Client: The target is the Campylobacter type IV secretion system putative lipoprotein VirB7: MKKIIFTIIIAIFLSACSNKNITHDPIKNELLAYTQKTEIINKNERILALGTYLNPVYPNLVSKNLEEHFIVAIYPKEIDINENSFTVNSSIQDVMIRELKEGDELLKKVAFSVPWGKYYEIISPRKNTDILRLNFEIYPSARIELAFQKVSVSMYWHPKR

The starting minibinder is: SELDEAIEALVESVEQMEPGEKPDREPFERMLRLALSPEGQEFHRRFEDRVERWIEENPGEPEKTERLEDLVFFAAVFASPDQ

Predicted structure:
Amino acid sequence: MKKIIFTIIIAIFLSACSNKNITHDPIKNELLAYTQKTEIINKNERILALGTYLNPVYPNLVSKNLEEHFIVAIYPKEIDINENSFTVNSSIQDVMIRELKEGDELLKKVAFSVPWGKYYEIISPRKNTDILRLNFEIYPSARIELAFQKVSVSMYWHPKR
Amino acid sequence: SELDEAIEALVESVEQMEPGEKPDREPFERMLRLALSPEGQEFHRRFEDRVERWIEENPGEPEKTERLEDLVFFAAVFASPDQ
């Protein structure tokens, strides 16, 4: 009797030891499932765009039934973005863009930092499609597209061996 | 190896950070290049292993631990399979 209880207690302790592993954070894993990346290489310059579709992970940040909500990170931060060029599914109508400054509450929610990069919040009217295509221009004349599934098939992304 | 050199440079940059600072730009840019390369999955795996060892060796460094773990997660994002 006592040996069986002792064995169970030891097993419980062993299971609890790994609950602080950041790489297994459920929120970070869910954000990863809705994150897209793209790279542009121009004249020995490497430009990196990382976008996250926030609605599935943070339904309370916006009027979840009326808006589509994104964060875009751009690296390096010296890249000039045409802030008037953002479209969602080819529509510029009612697309709102805000550059996020250091200390912004929204940046605390994205779970990772891009040092030497900059961030934009993008909010658009709701789209009744399965795919959201976020497009924008960087100066002098490159276009970036990030395409998101509203329901990610990469929900099986788990950083386990 | 190039992967191991890049990892050590990044770890050293974090070790030398003062509170609120960013990692040095050159080691960070090298990490991005490697994470986005065909070796990105192996880079992420080695980086994660190295950071796990660093955390075991440096108890009581919660801010630097958080920085390294964020960078490992970032490397995982960029090393993810692409189309």
């Amino acid at each position: 009797m006592k040996k069986i209880i002792f064995t169970i207690i030891i097993a419980i302790f062993l299971s609890a030891c790994s609950n602080k592993n950041i790489t297994h954070d459920p929120i970070k894993n869910e954000l990863l499932a809705y994150t897209q990346k793209t790279e542009i290489i121009n004249k020995n310059e490497r430009i990196l765009a990382l976008g996250t579709y926030l609605n599935p992970v943070y339904p309370n940040l916006v009027s979840k039934n009326l808006e589509e909500h994104f964060i875009v990170a751009i690296y390096p931060k010296e890249i000039d973005i045409n802030e008037n060029s953002f479209t969602v599914n080819s529509s510029i109508q009612d697309v709102m863009i805000r550059e996020l400054k250091e200390g912004d509450e929204l940046l605390k929610k994205v779970a990772f930092s891009v040092p030497w990069g900059k961030y934009y919040e993008i909010i658009s009217p709701r789209k009744n499609t399965d795919i959201l295509r976020l497009n924008f221009e960087i100066y002098p004349s490159a276009r970036i597209e990030l395409a998101f599934q509203k329901v990610s098939v990469s929900m099986y992304w788990h950083p386990k061996r | 190896s190039e992967l191991d050199e890049a990892i050590e440079a990044l770890v050293e940059s974090v070790e030398q950070m003062e509170p609120g600072e960013k990692p040095d730009r050159e080691p960070f840019e090298r990490m991005l290049r490697l994470a986005l390369s065909p070796e990105g999955q192996e880079f992420h795996r080695r980086f994660e292993d190295r950071v796990e060892r660093w955390i075991e060796e440096n108890p009581g460094e919660p801010e630097k631990t958080e920085r390294l773990e964020d960078l490992v997660f970032f490397a995982a994002v960029f090393a993810s399979p692409d189309q």

Consultant: All structures and binding changes discussed here are computed predictions, with no laboratory measurement behind them.

Client: What does E69Q, in the binder's fourth helix, do?

Consultant: It is predicted to be neutral. E69 only grazes target I22, and the glutamine grazes target I22 and T23, so the charge seems to matter little here. The starting design remains the reference.

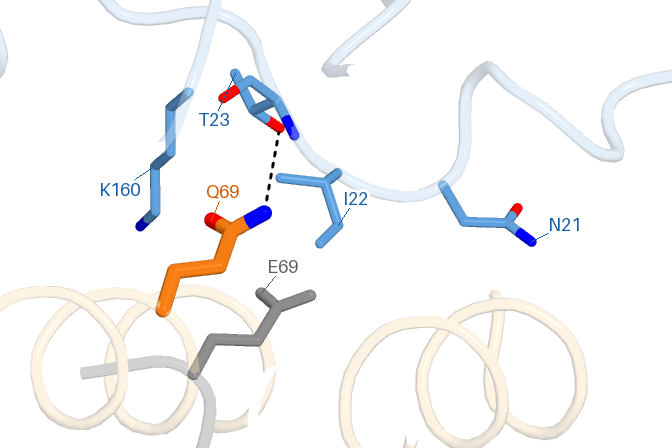
E69Q is shown near target I22 and T23, with the old side chain gray, the new one orange and target residues blue. Only one of the repeated predictions is pictured each time, with dashes for its possible hydrogen bonds; the text goes by what most predictions agree on, which may be fewer bonds.

Client: What about P23Y+R25F, in a loop and the adjoining second helix?

Consultant: Predicted affinity is about the same, so neither is kept. Binder position 23 moves its contact from target P115 to V114. Position 25 loses a salt bridge to target E78, but the new ring lies against target Y75 and W116. Binder F28 and E29 lose their packing with that tyrosine, so gains and losses may cancel.

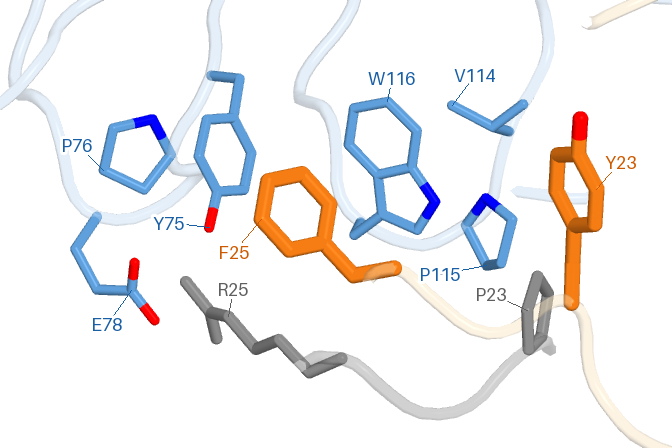
P23Y+R25F is shown with target Y75, E78, V114, P115 and W116.

Client: And F74I, in the fourth helix?

Consultant: This mutant is superior by the score and becomes the reference. Both side chains rest on target V114, but the pose shifts. Binder K22 now meets target W116, while binder D70 contacts target F112 and hydrogen-bonds to the backbone of S113. The smaller, branched isoleucine may let the helix settle better against this target loop.

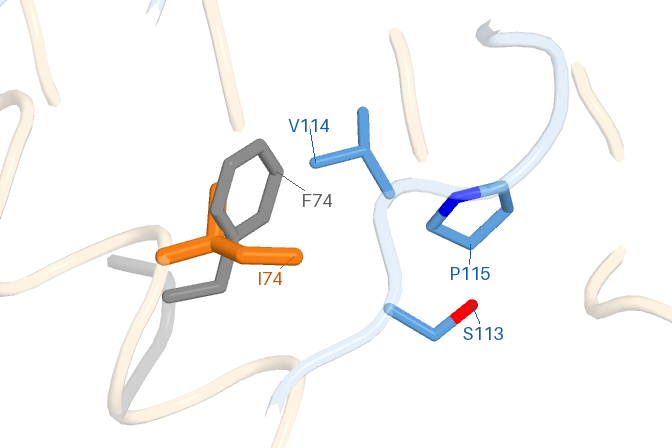
F74I is shown beside target S113, V114 and P115.

Client: How does K22R+F28N, in the loop and second helix, compare?

Consultant: Predicted affinity decreases, and the pair is dropped. Binder F28 sits against target Y75, V114 and P115, whereas the asparagine meets only W116. R22 has no stable contact, unlike the lysine, and the pose shifts, costing the hydrogen bonds from binder P23 and D70 to the target backbone. A polar residue in a hydrophobic patch is a plausible cause, though the two mutations are not separated.

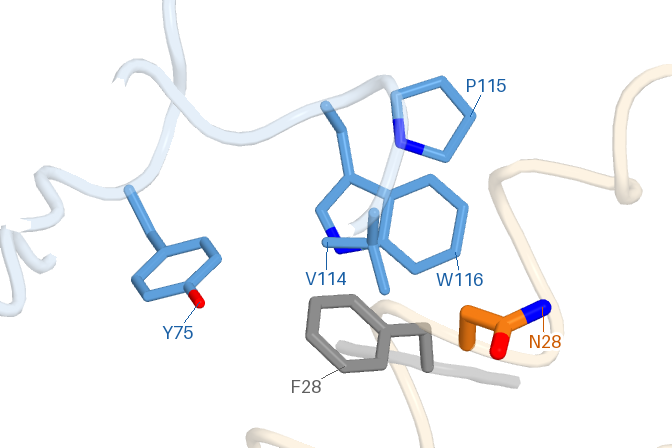
F28N is shown among target Y75, V114, P115 and W116.

Client: What happens with E52R+F73R, in the third and fourth helices?

Consultant: The predicted effect is positive, and both enter the reference. Binder E52 skims target N21 and I22, while R52 has no consistent partner in this model. R73 keeps the phenylalanine's contacts with target K28, L32 and F112, presumably through its long aliphatic stem, despite bringing a like charge near K28. These contacts do not explain the gain, and neither mutation can take sole credit.

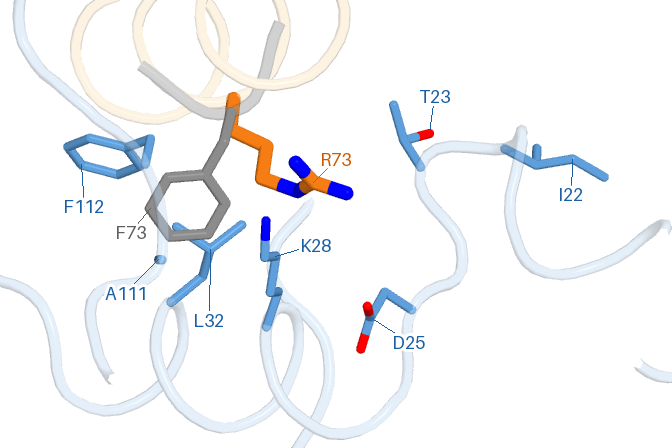
F73R is shown with target D25, K28, L32 and F112.

Client: Does K22W, in the loop, change anything?

Consultant: By the score it is level with the reference, which stays. The lysine touches target W116 and lies near the positive target K77. Tryptophan removes that charge pairing and spreads across target S113 through W116, while binder D70 loses its packing with S113. Wider coverage here brings no evident advantage.

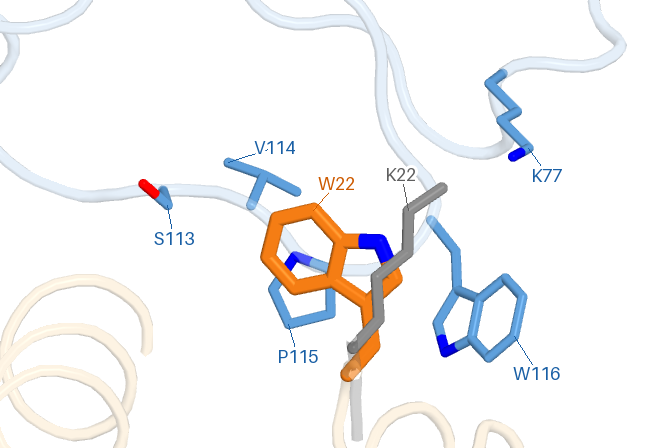
K22W is shown near target K77 and the stretch from S113 to W116.

Client: What about F78L, in the fourth helix?

Consultant: Predicted affinity increases greatly, making this the reference. The phenylalanine lies across target strand residues K37, L48 and L50. Leucine keeps the L48 contact and forms a backbone hydrogen bond with K37. Binder L36 and Q83 gain contacts with target K37 and Q36, respectively, although binder V77 loses some packing. A less bulky side chain probably lets the binder's backbone approach the strand.

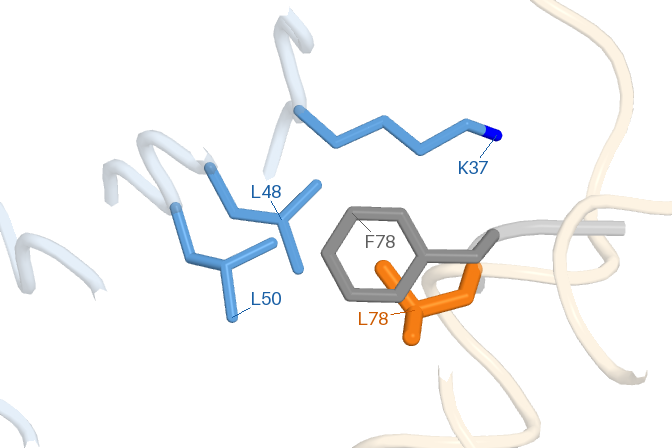
F78L is shown against target K37, L48 and L50.

Client: And E48R+A76L, in the third and fourth helices?

Consultant: The pair is predicted to be neutral and is not carried forward. Binder R48 reaches target I22, where the glutamate has no lasting contact. Binder A76 nestles against target W157, while the leucine merely brushes target L32. One change may offset the other.

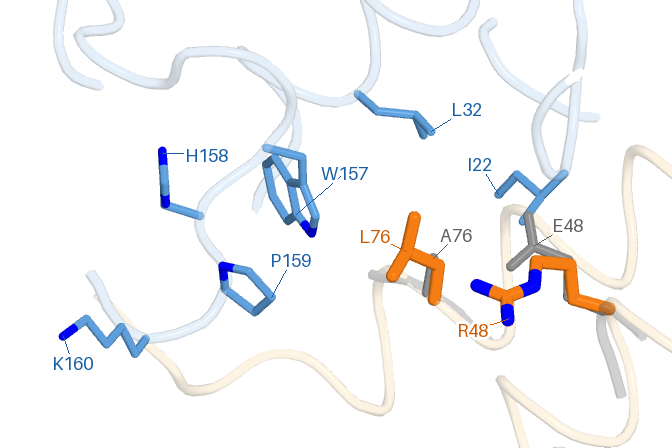
E48R+A76L is shown with target I22, L32 and W157.

Client: How does E56R, in the third helix, fare?

Consultant: Predicted affinity hardly moves, so the reference stands. The glutamate has only a glancing contact with target S18, and the arginine finds no regular partner, which suggests a peripheral position.

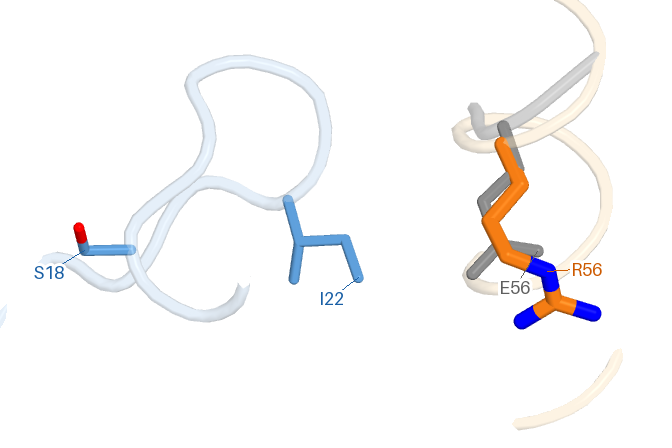
E56R is shown with target S18 and I22.

Client: What does K22L+E48R do?

Consultant: The predicted effect is negligible, and neither is kept. Binder L22 retains the contact with target W116 and adds P115, while R48, like the glutamate, holds nothing here. Binder P23 loses its contacts with those same two target residues, and binder R25 exchanges its salt bridge to target E78 for a hydrogen bond to Y75. This looks like an even trade.

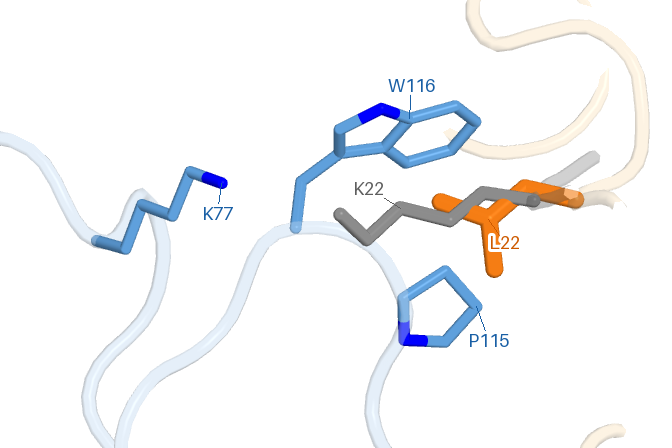
K22L is shown beside target K77, P115 and W116.

Client: And E56K?

Consultant: It is neither superior nor inferior by the score, leaving the reference unchanged. Lysine gives up the faint contact with target S18, and binder E69 picks up target T23. As with arginine, reversing this charge appears unimportant.

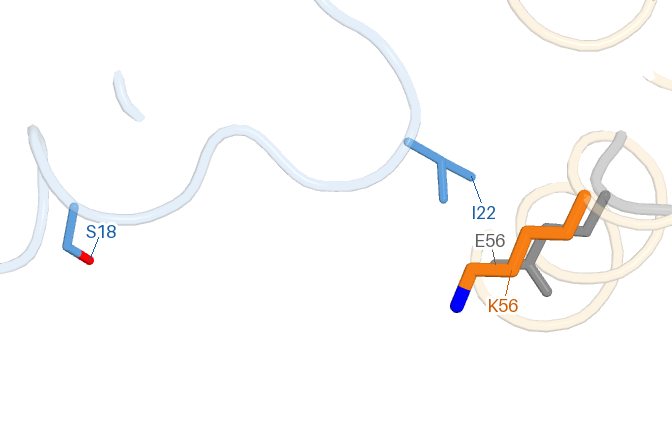
E56K is shown with target S18 and I22.

Client: What about R25L, in the second helix?

Consultant: It is predicted to be neutral, so R25 stays. Leucine loses the salt bridge to target E78 but still leans on target W116, which binder F28 now also reaches. The salt bridge seems dispensable, perhaps because ion pairs exposed to water often contribute little.

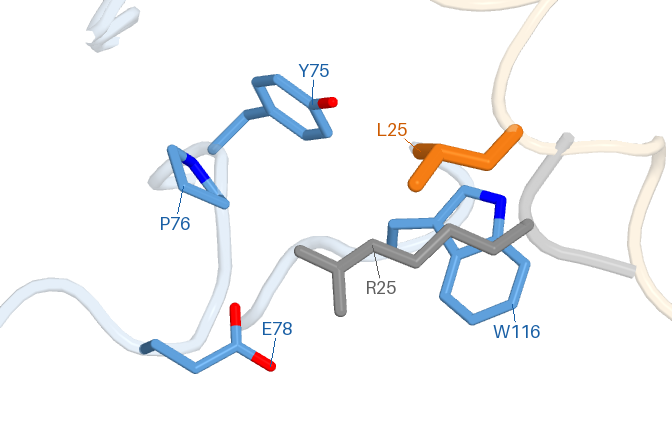
R25L is shown near target Y75, E78 and W116.

Client: How does F28L, in the same helix, compare?

Consultant: Predicted affinity holds steady, and the reference keeps F28. Both side chains sit against target Y75 and P115, and binder L78 gains packing with target K37. Taken with the asparagine-containing mutant, this suggests that position 28 needs hydrophobic character more than a ring.

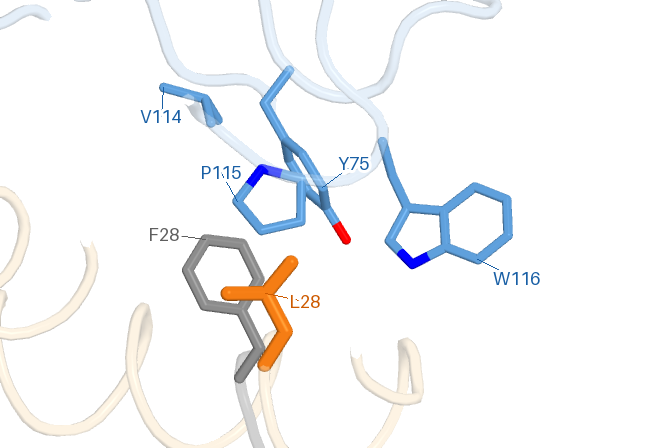
F28L is shown among target Y75, V114, P115 and W116.

Client: What happens with L78V?

Consultant: The two designs are comparable by the score, so leucine remains. Valine preserves the contact with target L48 and the backbone hydrogen bond to target K37, although binder V77 loses its own bond to that residue. Either compact aliphatic side chain seems to fit.

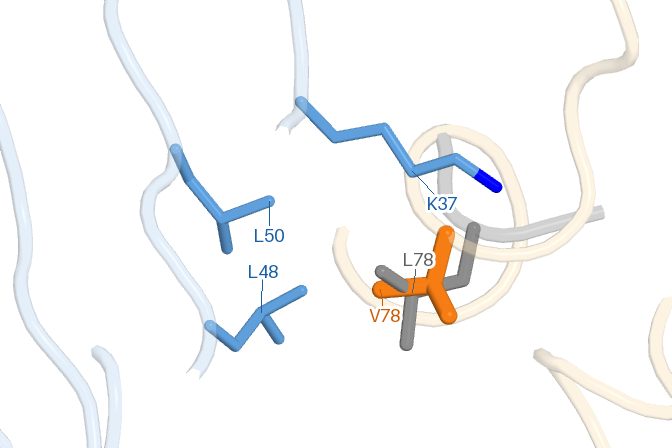
L78V is shown against target K37, L48 and L50.

Client: And S80R, in the loop after the fourth helix?

Consultant: The predicted effect is neutral, and it is not adopted. Arginine keeps the serine's backbone hydrogen bond to target K37 and adds bonds to the target backbone at L32 and T35. However, binder V77 loses its bond to K37 and binder Q83 leaves target Q36, which may cancel the additions.

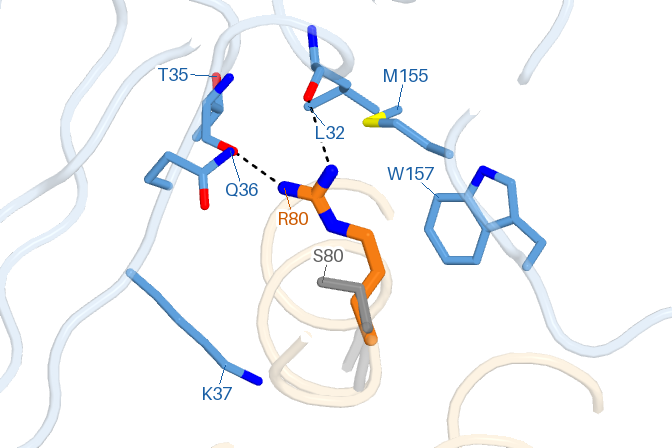
S80R is shown with target L32, T35, Q36 and K37.

Client: Which design is best overall?

Consultant: The one carrying E52R+F73R+F74I+F78L, which has a confidently modelled interface and is far superior to the start by the score: SELDEAIEALVESVEQMEPGEKPDREPFERMLRLALSPEGQEFHRRFEDRVRRWIEENPGEPEKTERLEDLVRIAAVLASPDQ

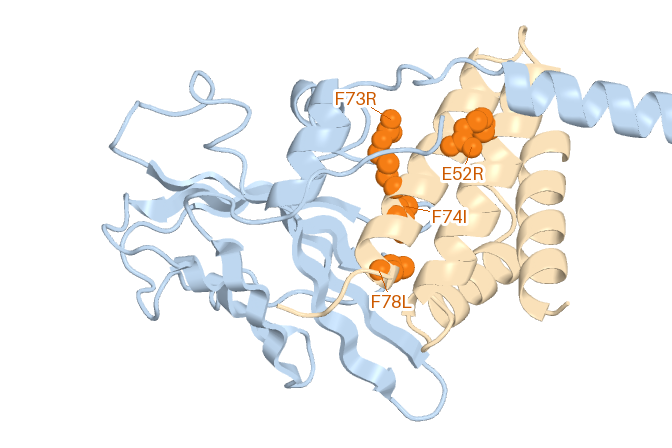
The final complex is shown with the target pale blue, the binder pale orange and the side chains that differ from the start as orange spheres.

Client: So what does this target want from a binder?

Consultant: The predictions favor compact aliphatic side chains over phenylalanine at two binder positions: isoleucine at 74, against target F112 and V114, and especially leucine at 78, against target L48, where valine also serves. The favored model has backbone hydrogen bonds from binder 77, 78 and 80 to target K37, and a bond from binder D70 to the backbone of target S113. Arginines at binder 52 and 73 are favored as a pair. In the final model, the first touches target I22 and the second target K28, L32 and F112.

At binder 28, the predictions support phenylalanine or leucine facing target Y75 and P115, and a small polar residue is probably best avoided. Binder 22 and 25, beside target W116, accept either their original charged residues or hydrophobic ones. Changing peripheral charges at binder 56 or 69, or adding contacts with larger side chains at 22 or 80, brings no predicted gain in affinity.